# Minibinder design against a TFIIEalpha/SarR/Rpc3 HTH domain protein

The target is a TFIIEalpha/SarR/Rpc3 HTH domain-containing protein from a viral metagenome.

Target sequence: MPILAKHFFGINIADNHTIEQIVLDTLINNSCFNKNELAEQFNIKHPKLEQTLTHLASFGLIKCSKERCCIDENYLSSLSEKLKKMAG

Starting binder: MSEEELEELKEELKELAPLAKELAREVVIEYLRKEGKEEGKELDEADEERAILISRAILYYQIRKTVKNKEDIDELEELFLSLI

A model of the two together, with the target as the first chain:
């Protein structure tokens, strides 16, 4: 579990957005991750994991196949570039 | 990274955090429009929380592409979380 001890120690793990954060951070760190390994590593029930992945995919942040999920590198890069343009 | 480079990045992060939140709100608004929920530019509490999650993702993506040293990453994440 990628733990920011200050923030994750005080957070209820059942909180849905906290699980989404962990999953999204993991995918950002690894580009792609196997769904079963993701569930196993973070002790996420499969129905909850599928709900989480579907929600993240609906924003265009990730793309999932049957067995694997990957970040949408092009989309995240475009958001990062847009952010830099907004800052000047 | 040097201490000077880290401090410069911290100052940049302070400027980027509120902008990342604005950009994340645009992402959530576009999602809601695709869902046919044509809410104005006002987001309810649940969608504001989603915007915060997305803003963190954008900034974390930026940090992980730029910084390799784990201690520096941890320090930047601590600052980032205090800003949002």
């Amino acid at each position: 579990m990628p733990i920011l001890a200050k923030h994750f120690f005080g957070i209820n793990i059942a909180d849905n957005h906290t699980i989404e954060q962990i999953v999204l951070d993991t995918l950002i760190n690894n580009s792609c991750f196997n769904k079963n390994e993701l569930a196993e590593q973070f002790n996420i029930k499969h129905p909850k994991l599928e709900q989480t992945l579907t929600h993240l995919a609906s924003f265009g942040l990730i793309k999932c196949s049957k067995e694997r999920c990957c970040i949408d590198e092009n989309y995240l890069s475009s958001l990062s570039e847009k952010l830099k343009k907004m800052a000047g | 990274m040097s201490e000077e480079e880290l401090e410069e990045l911290k100052e940049e992060l302070k400027e980027l955090a509120p902008l990342a939140k604005e950009l994340a709100r645009e992402v959530v608004i576009e999602y809601l429009r695709k869902e046919g929920k044509e809410e104005g530019k006002e987001l309810d509490e649940a969608d504001e929380e989603r915007a915060i999650l997305i803003s963190r993702a954008i900034l974390y993506y930026q940090i992980r592409k730029t910084v390799k040293n784990k201690e520096d990453i941890d320090e930047l994440e601590e600052l980032f979380l205090s800003l949002i």

Nothing here was measured in a lab: the structures and the effect of every substitution are computed predictions.

## 1. Q62W

Q62, on the binder's second helix, hydrogen bonds to the target's S80. Following Q62W, the binder is predicted to bind about as strongly as before. The tryptophan only grazes S80, which suggests that the hydrogen bond is dispensable and the large ring finds little to grip. The starting design stays.

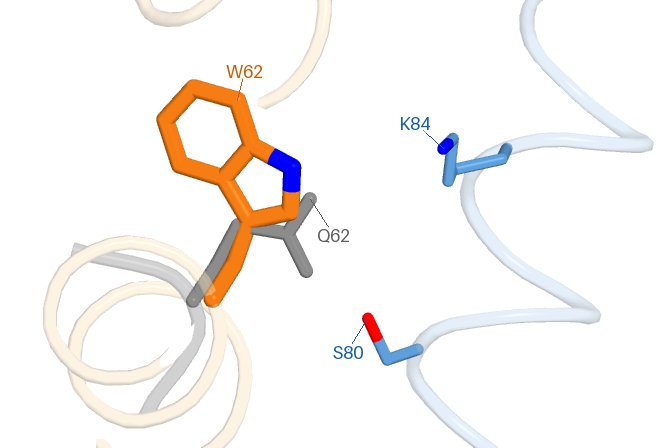
Q62W beside target S80 and K84, with the old side chain in gray, the new one in orange and target residues in blue. The close-ups each come from a single predicted structure, whose polar contacts are dashed; some don't hold up in repeat predictions, and the text doesn't count them.

## 2. R50Q

R50, earlier on the same helix, lies against target H55 and F59 and hydrogen bonds to H55. R50Q is predicted to stabilize the complex. Glutamine keeps the packing without the hydrogen bond, and binder E49 now meets target H17. A smaller, uncharged side chain may sit more comfortably on this aromatic patch. This becomes the best design so far.

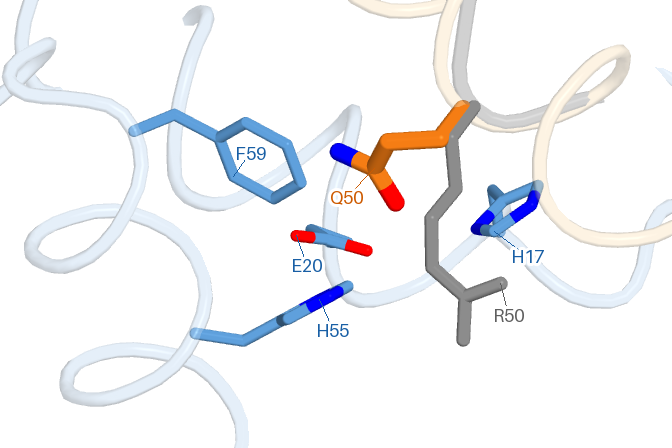
R50Q with target H17, E20, H55 and F59.

## 3. L19V

L19, on the binder's first helix, rests on target M86 and A87. Given L19V, the candidate is expected to roughly equal the best design so far. Valine retains both neighbors and also touches target L83, so a shorter hydrophobic side chain seems sufficient. Leucine stays.

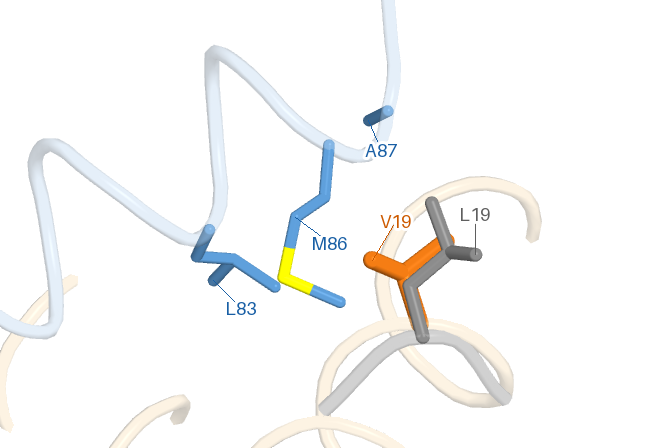
L19V with target L83, M86 and A87.

## 4. Y60N

Binder Y60 stretches across target D25, I28 and N29, hydrogen bonding to N29. The Y60N candidate is predicted to be neither a stronger nor a weaker binder. Asparagine trades those contacts for a hydrogen bond to D25, suggesting that this largely polar patch does not need an aromatic ring. The substitution is not kept.

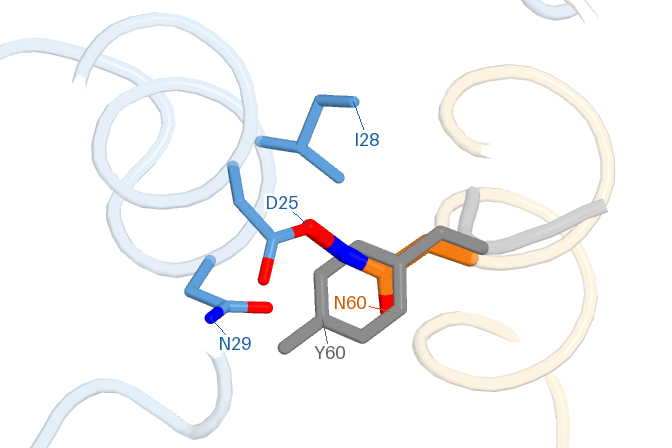
Y60N with target D25, I28 and N29.

## 5. Y31E

Y31, on the binder's first helix, leans on target S58 and F59. In the model, Y31E leaves the binder no better or worse at binding. Glutamate still touches F59. Elsewhere, binder Q50 hydrogen bonds to target H55 and binder L53 reaches target L24, while binder E26 loses its salt bridge to target K82. These changes may cancel out or simply matter little. Tyrosine stays.

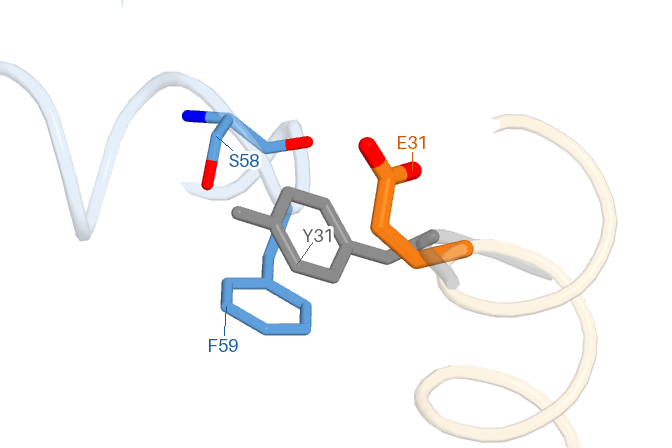
Y31E with target S58 and F59.

## 6. L23M/E26Q/E49H/Q50T

On the first helix, L23 nestles among target L79, K82, L83 and M86, and E26 pairs with K82. On the second, E49 touches target H17, and Q50 touches H55 and F59. With L23M/E26Q/E49H/Q50T, predicted binding falls below that of the best design so far.

Binder H49 gains a hydrogen bond to H17, but M23 loses M86, T50 loses H55, and Q26 makes no lasting contact. Thinner packing is a plausible cause, though no single substitution can be blamed, and candidate 5 shed the K82 salt bridge without a net cost. The set is dropped.

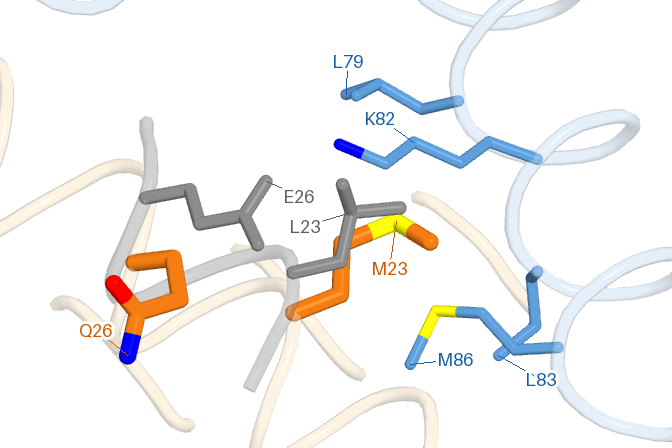
L23M and E26Q with target L79, K82, L83 and M86.

## 7. L19V/V27I/Q50F/Q62Y

In the binder, L19 touches target M86 and A87, V27 touches L79, Q50 lies on H55 and F59, and Q62 hydrogen bonds to S80. Together, L19V/V27I/Q50F/Q62Y leave the computed stability of the complex about the same.

V19 adds target L83, I27 stays on L79, F50 spreads across E20, H55, L56 and F59, and Y62 rests on K84. The broader contact brings no evident benefit, and the structure does not show why. None of these is kept.

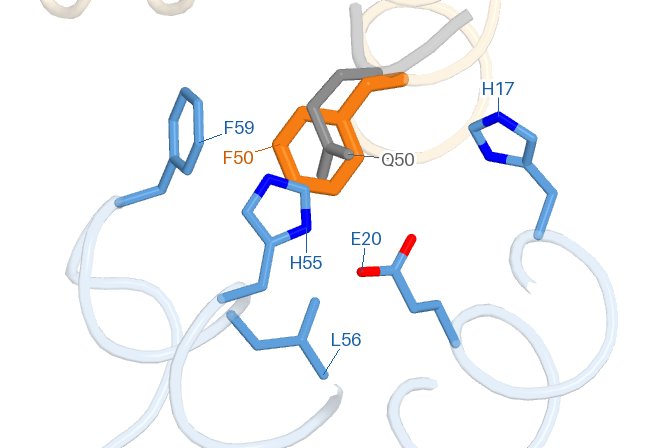
Q50F with target H17, E20, H55, L56 and F59.

## 8. Y61F

Binder Y61 sits against target I28, I71 and L76 and hydrogen bonds to E73 and S77. Given Y61F, the candidate is expected to surpass the best design so far.

Phenylalanine touches the same residues without the hydrogen bonds. Binder V27 also reaches target F59, while binder Q62 loses its bond to S80. A partly buried hydroxyl must give up water to bind, and its hydrogen bonds may not have repaid that cost in this greasy site. Y61F is carried forward alongside R50Q.

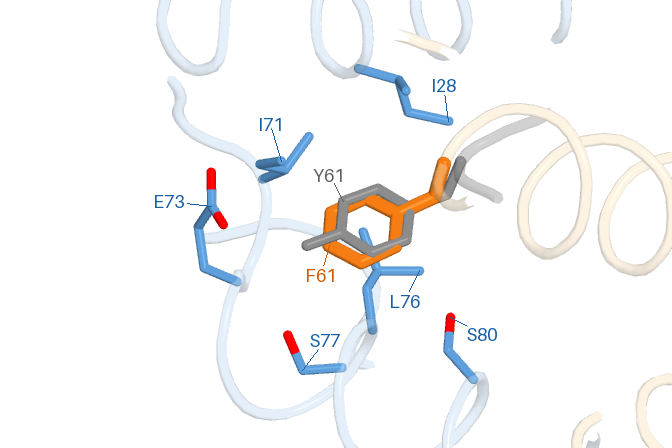
Y61F with target I28, I71, E73, L76, S77 and S80.

## 9. Q50G

Binder Q50 now hydrogen bonds to target E20 and lies against F59. Built from the best design so far, Q50G is predicted to be the weaker binder. Glycine holds no stable contact with the target, and binder F61 slips off target I28. Removing the side chain probably costs useful packing, and glycine also tends to loosen helices. Glutamine stays.

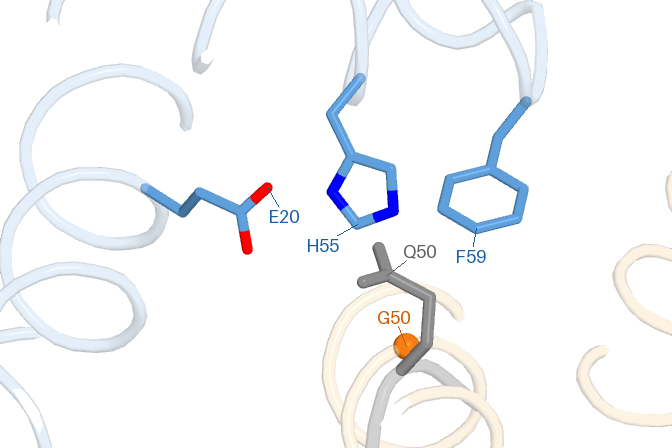
Q50G with target E20, H55 and F59.

## 10. Y31H

Binder Y31 still rests on target S58 and F59. In the model, Y31H appears to make binding neither better nor worse. Histidine keeps both contacts and adds a hydrogen bond to S58, while binder V27 loses F59. Along with Y31E, this suggests a tolerant position. The design is unchanged.

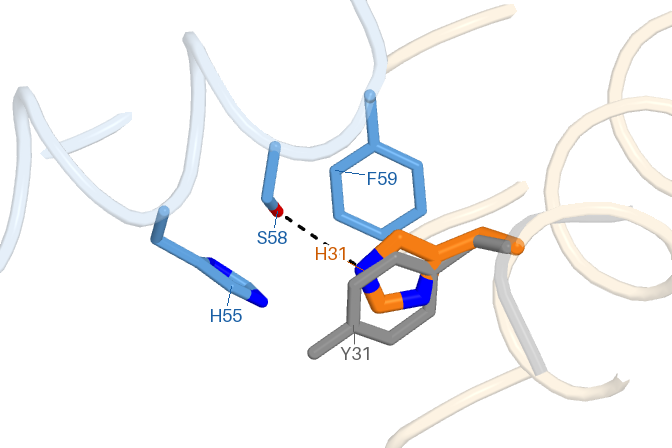
Y31H with target H55, S58 and F59.

## 11. E49A

Binder E49 only brushes target H17. Following E49A, the binder is predicted to hold the target as strongly as before. Alanine is just as marginal a contact, so the glutamate's charge probably contributes little. The substitution is not adopted.

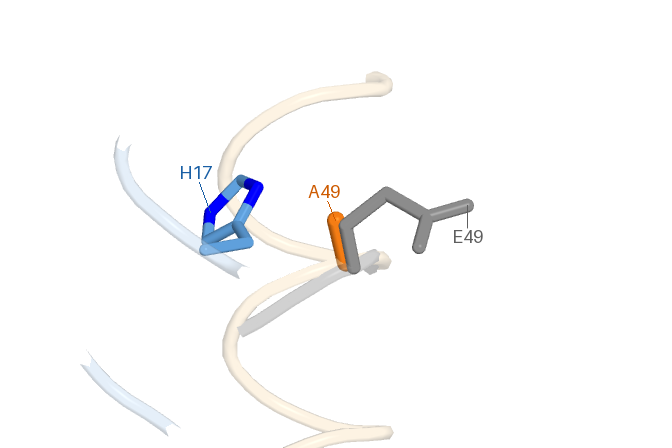
E49A beside target H17.

## 12. L19F/Y31E/E49A/Q50S

Binder L19 touches target M86 and A87, Y31 touches S58 and F59, E49 grazes H17, and Q50 contacts E20 and F59. The predicted effect of L19F/Y31E/E49A/Q50S is a complex of about the same stability.

F19, E31 and A49 keep their predecessors' neighbors, and S50 gives up the E20 hydrogen bond but still reaches F59. Since glycine lost both, the F59 contact may be the more useful one, although the other substitutions blur that comparison. The set is not kept.

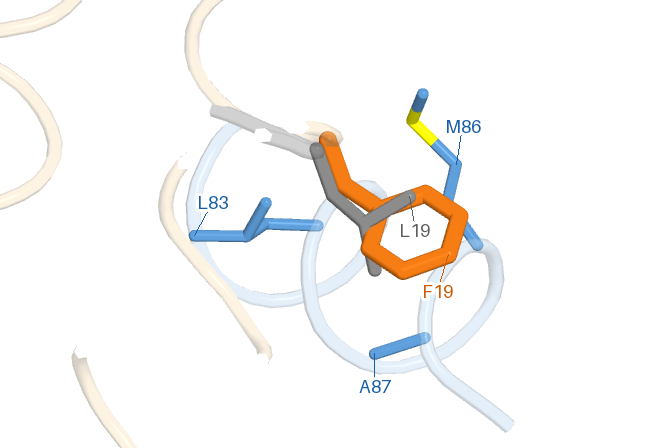
L19F with target L83, M86 and A87.

## 13. Y31H/Y60R/R64K/E77M

Binder Y31 touches target S58 and F59, and Y60 spans D25, I28 and N29. R64 lies on target I28, hydrogen bonds to its backbone and forms a salt bridge with E73. E77, on the binder's third helix, touches target H7. Given Y31H/Y60R/R64K/E77M, the candidate is expected to be on a par with the best design so far.

H31 keeps tyrosine's neighbors, and R60 gains a salt bridge to D25. K64 merely rests on I28 and N29, and M77 has no lasting contact. The gain at 60 may offset the losses at 64. Nothing is carried forward.

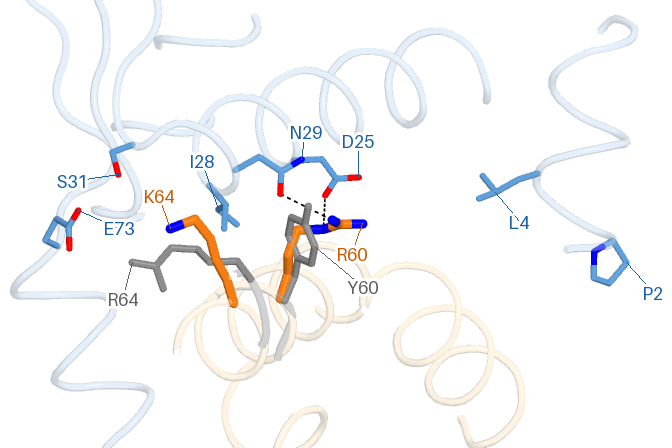
Y60R and R64K amid target residues including D25, I28, N29 and E73.

## 14. E49P/A57L/I58V/Y60R

Along the binder's second helix, E49 grazes target H17, A57 sits against L24, I58 touches L79, and Y60 covers D25, I28 and N29. The E49P/A57L/I58V/Y60R candidate is predicted to be a far weaker binder than the best design so far.

The binder shifts on the target. P49 and V58 keep their neighbors, and R60 pairs with D25. L57 now reaches target L24, I28, L61, I71 and L76, while binder F61 loses I28 and I71. The larger leucine may be crowding F61 out, and proline may disturb the helix, but neither is tested alone. The set is dropped.

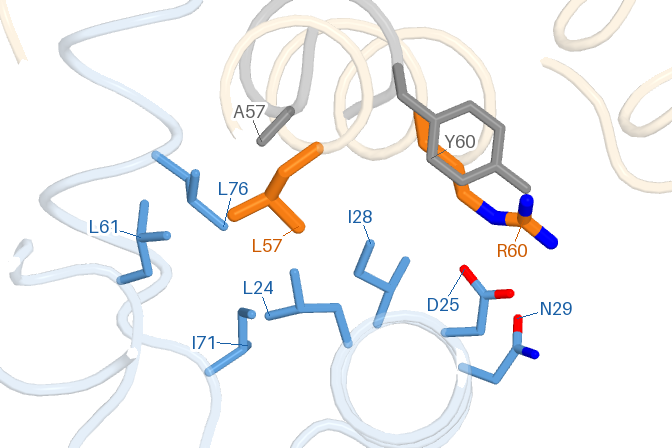
Y60R and A57L with target L24, D25, I28, N29, L61, I71 and L76.

## 15. L16M/Y31H/Y60R/Q62H

Binder L16 touches target L83, Y31 touches S58 and F59, Y60 spans D25, I28 and N29, and Q62 rests on S80. In the model, L16M/Y31H/Y60R/Q62H leaves the binder better at binding the target.

M16 extends to target K84, which also forms a salt bridge with binder E12. H31 hydrogen bonds to S58, and H62 to S80. R60 makes a salt bridge with D25 and hydrogen bonds to its backbone and to N29. Some packing is lost, including binder F61 against I28. The added polar contacts may work together, but Y31H alone was neutral and Y60R has appeared in sets with mixed outcomes, so no single substitution earns the credit. All four join the best design so far.

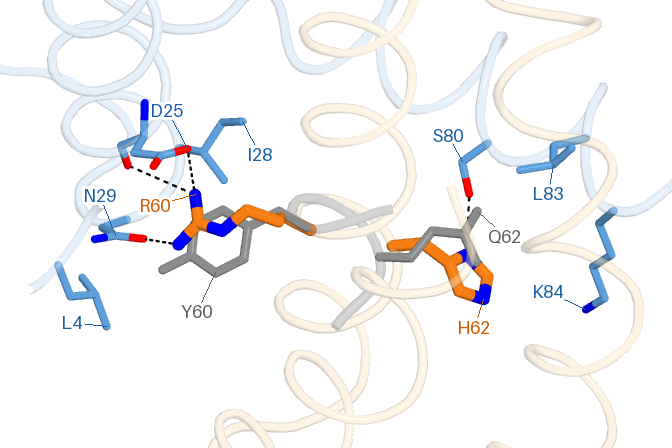
Y60R and Q62H amid target residues including D25, I28, N29, S80 and K84.

## 16. L53F

Binder L53 lies along a target helix, touching H17, E20, Q21 and L24. Following L53F, the binder is predicted to bind more weakly. The ring gains target L56 but loses H17, and farther away, binder E12 and M16 let go of target K84. A rigid aromatic side chain may fit this surface less well than leucine, which stays.

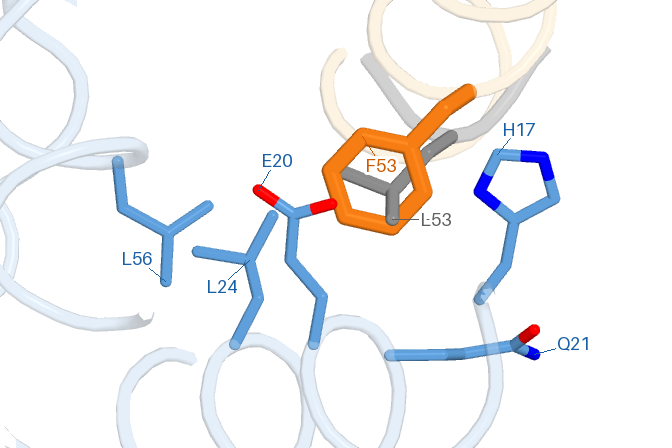
L53F with target H17, E20, Q21, L24 and L56.

## 17. R64K

Binder R64 now hydrogen bonds to target N29. R64K is predicted to destabilize the complex. Lysine touches I28 and N29 without that bond, and the binder again loses its contacts with target K84. The charge is unchanged, so arginine's reach and hydrogen-bonding geometry probably matter. In candidate 13, other substitutions may have masked this cost. Arginine stays.

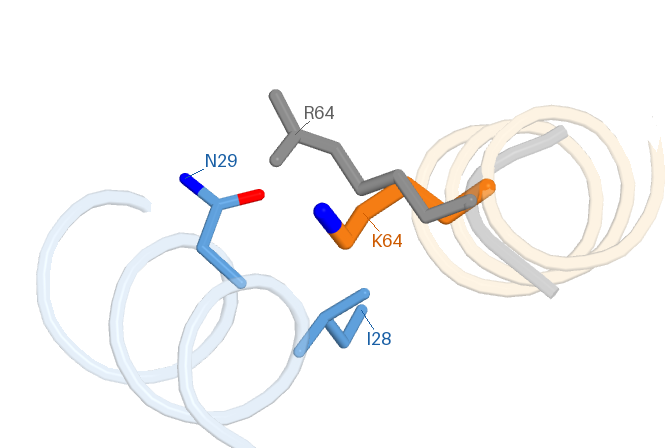
R64K with target I28 and N29.

## 18. E49A

In the updated binder, E49 still only skims target H17. Given E49A, the candidate is expected to match the best design so far. Alanine likewise makes little contact, supporting the view that this position is peripheral. Glutamate is retained.

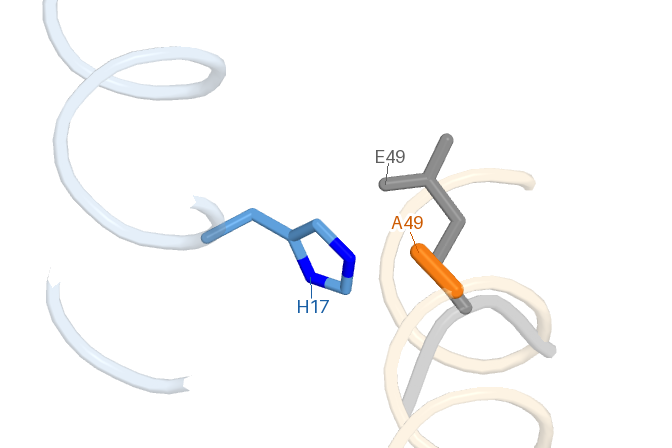
E49A next to target H17.

## 19. A20I

A20, on the binder's first helix, just reaches target L83. The A20I candidate is predicted to bind neither more strongly nor more weakly. Isoleucine settles against L83, as does binder H62, while binder E12 and M16 lose target K84. The new packing may balance that loss, or the K84 contacts may be worth little. Alanine stays.

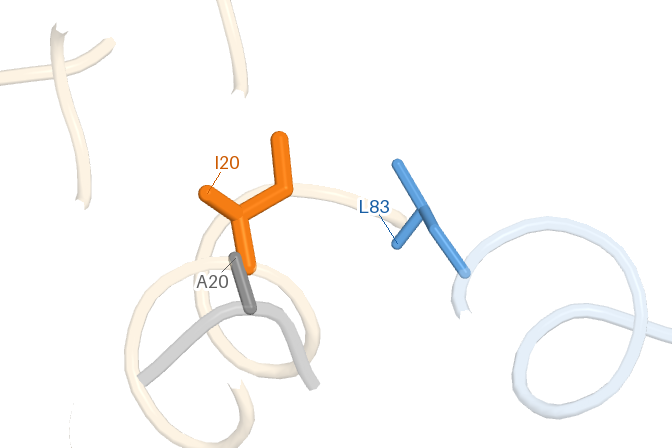
A20I beside target L83.

## The final design

The best design overall is candidate 15, which carries L16M/Y31H/R50Q/Y60R/Y61F/Q62H. It is predicted to bind far better than the starting design, and its interface is modelled with confidence.

Final binder: MSEEELEELKEELKEMAPLAKELAREVVIEHLRKEGKEEGKELDEADEEQAILISRAILRFHIRKTVKNKEDIDELEELFLSLI

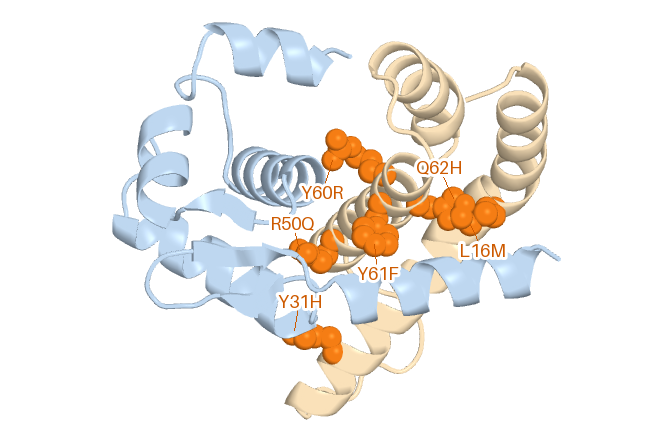
The final complex, with the target in pale blue, the binder in pale orange and the side chains that differ from the start as orange spheres.

## What this target wants

The predictions favor two helices carrying well-fitted hydrophobic side chains. On the binder's first helix, M16, L19, L23 and V27 cover the target surface around L79, L83 and M86. On the second, L53 and A57 meet target L24, I54 meets F59 and L61, and I58 meets L79. At binder position 61, facing target I71 and L76, phenylalanine is favored over tyrosine.

Polar residues complete the interface. Glutamine is favored over arginine or glycine at binder position 50, beside target F59, and arginine over lysine at 64, beside N29. Binder R56 and R60 complement the negative charge of target D25, and histidines at 31 and 62 hydrogen bond to target S58 and S80, although their individual value is uncertain. Binder positions 19, 20, 31, 49 and 62 appear tolerant.

The predictions argue against phenylalanine at binder position 53, glycine at 50 and lysine at 64. Combinations that add bulk at 57 and proline at 49, or thin the contacts at 23, 26 and 50, also call for caution. More contact alone does not reliably improve predicted binding to this target.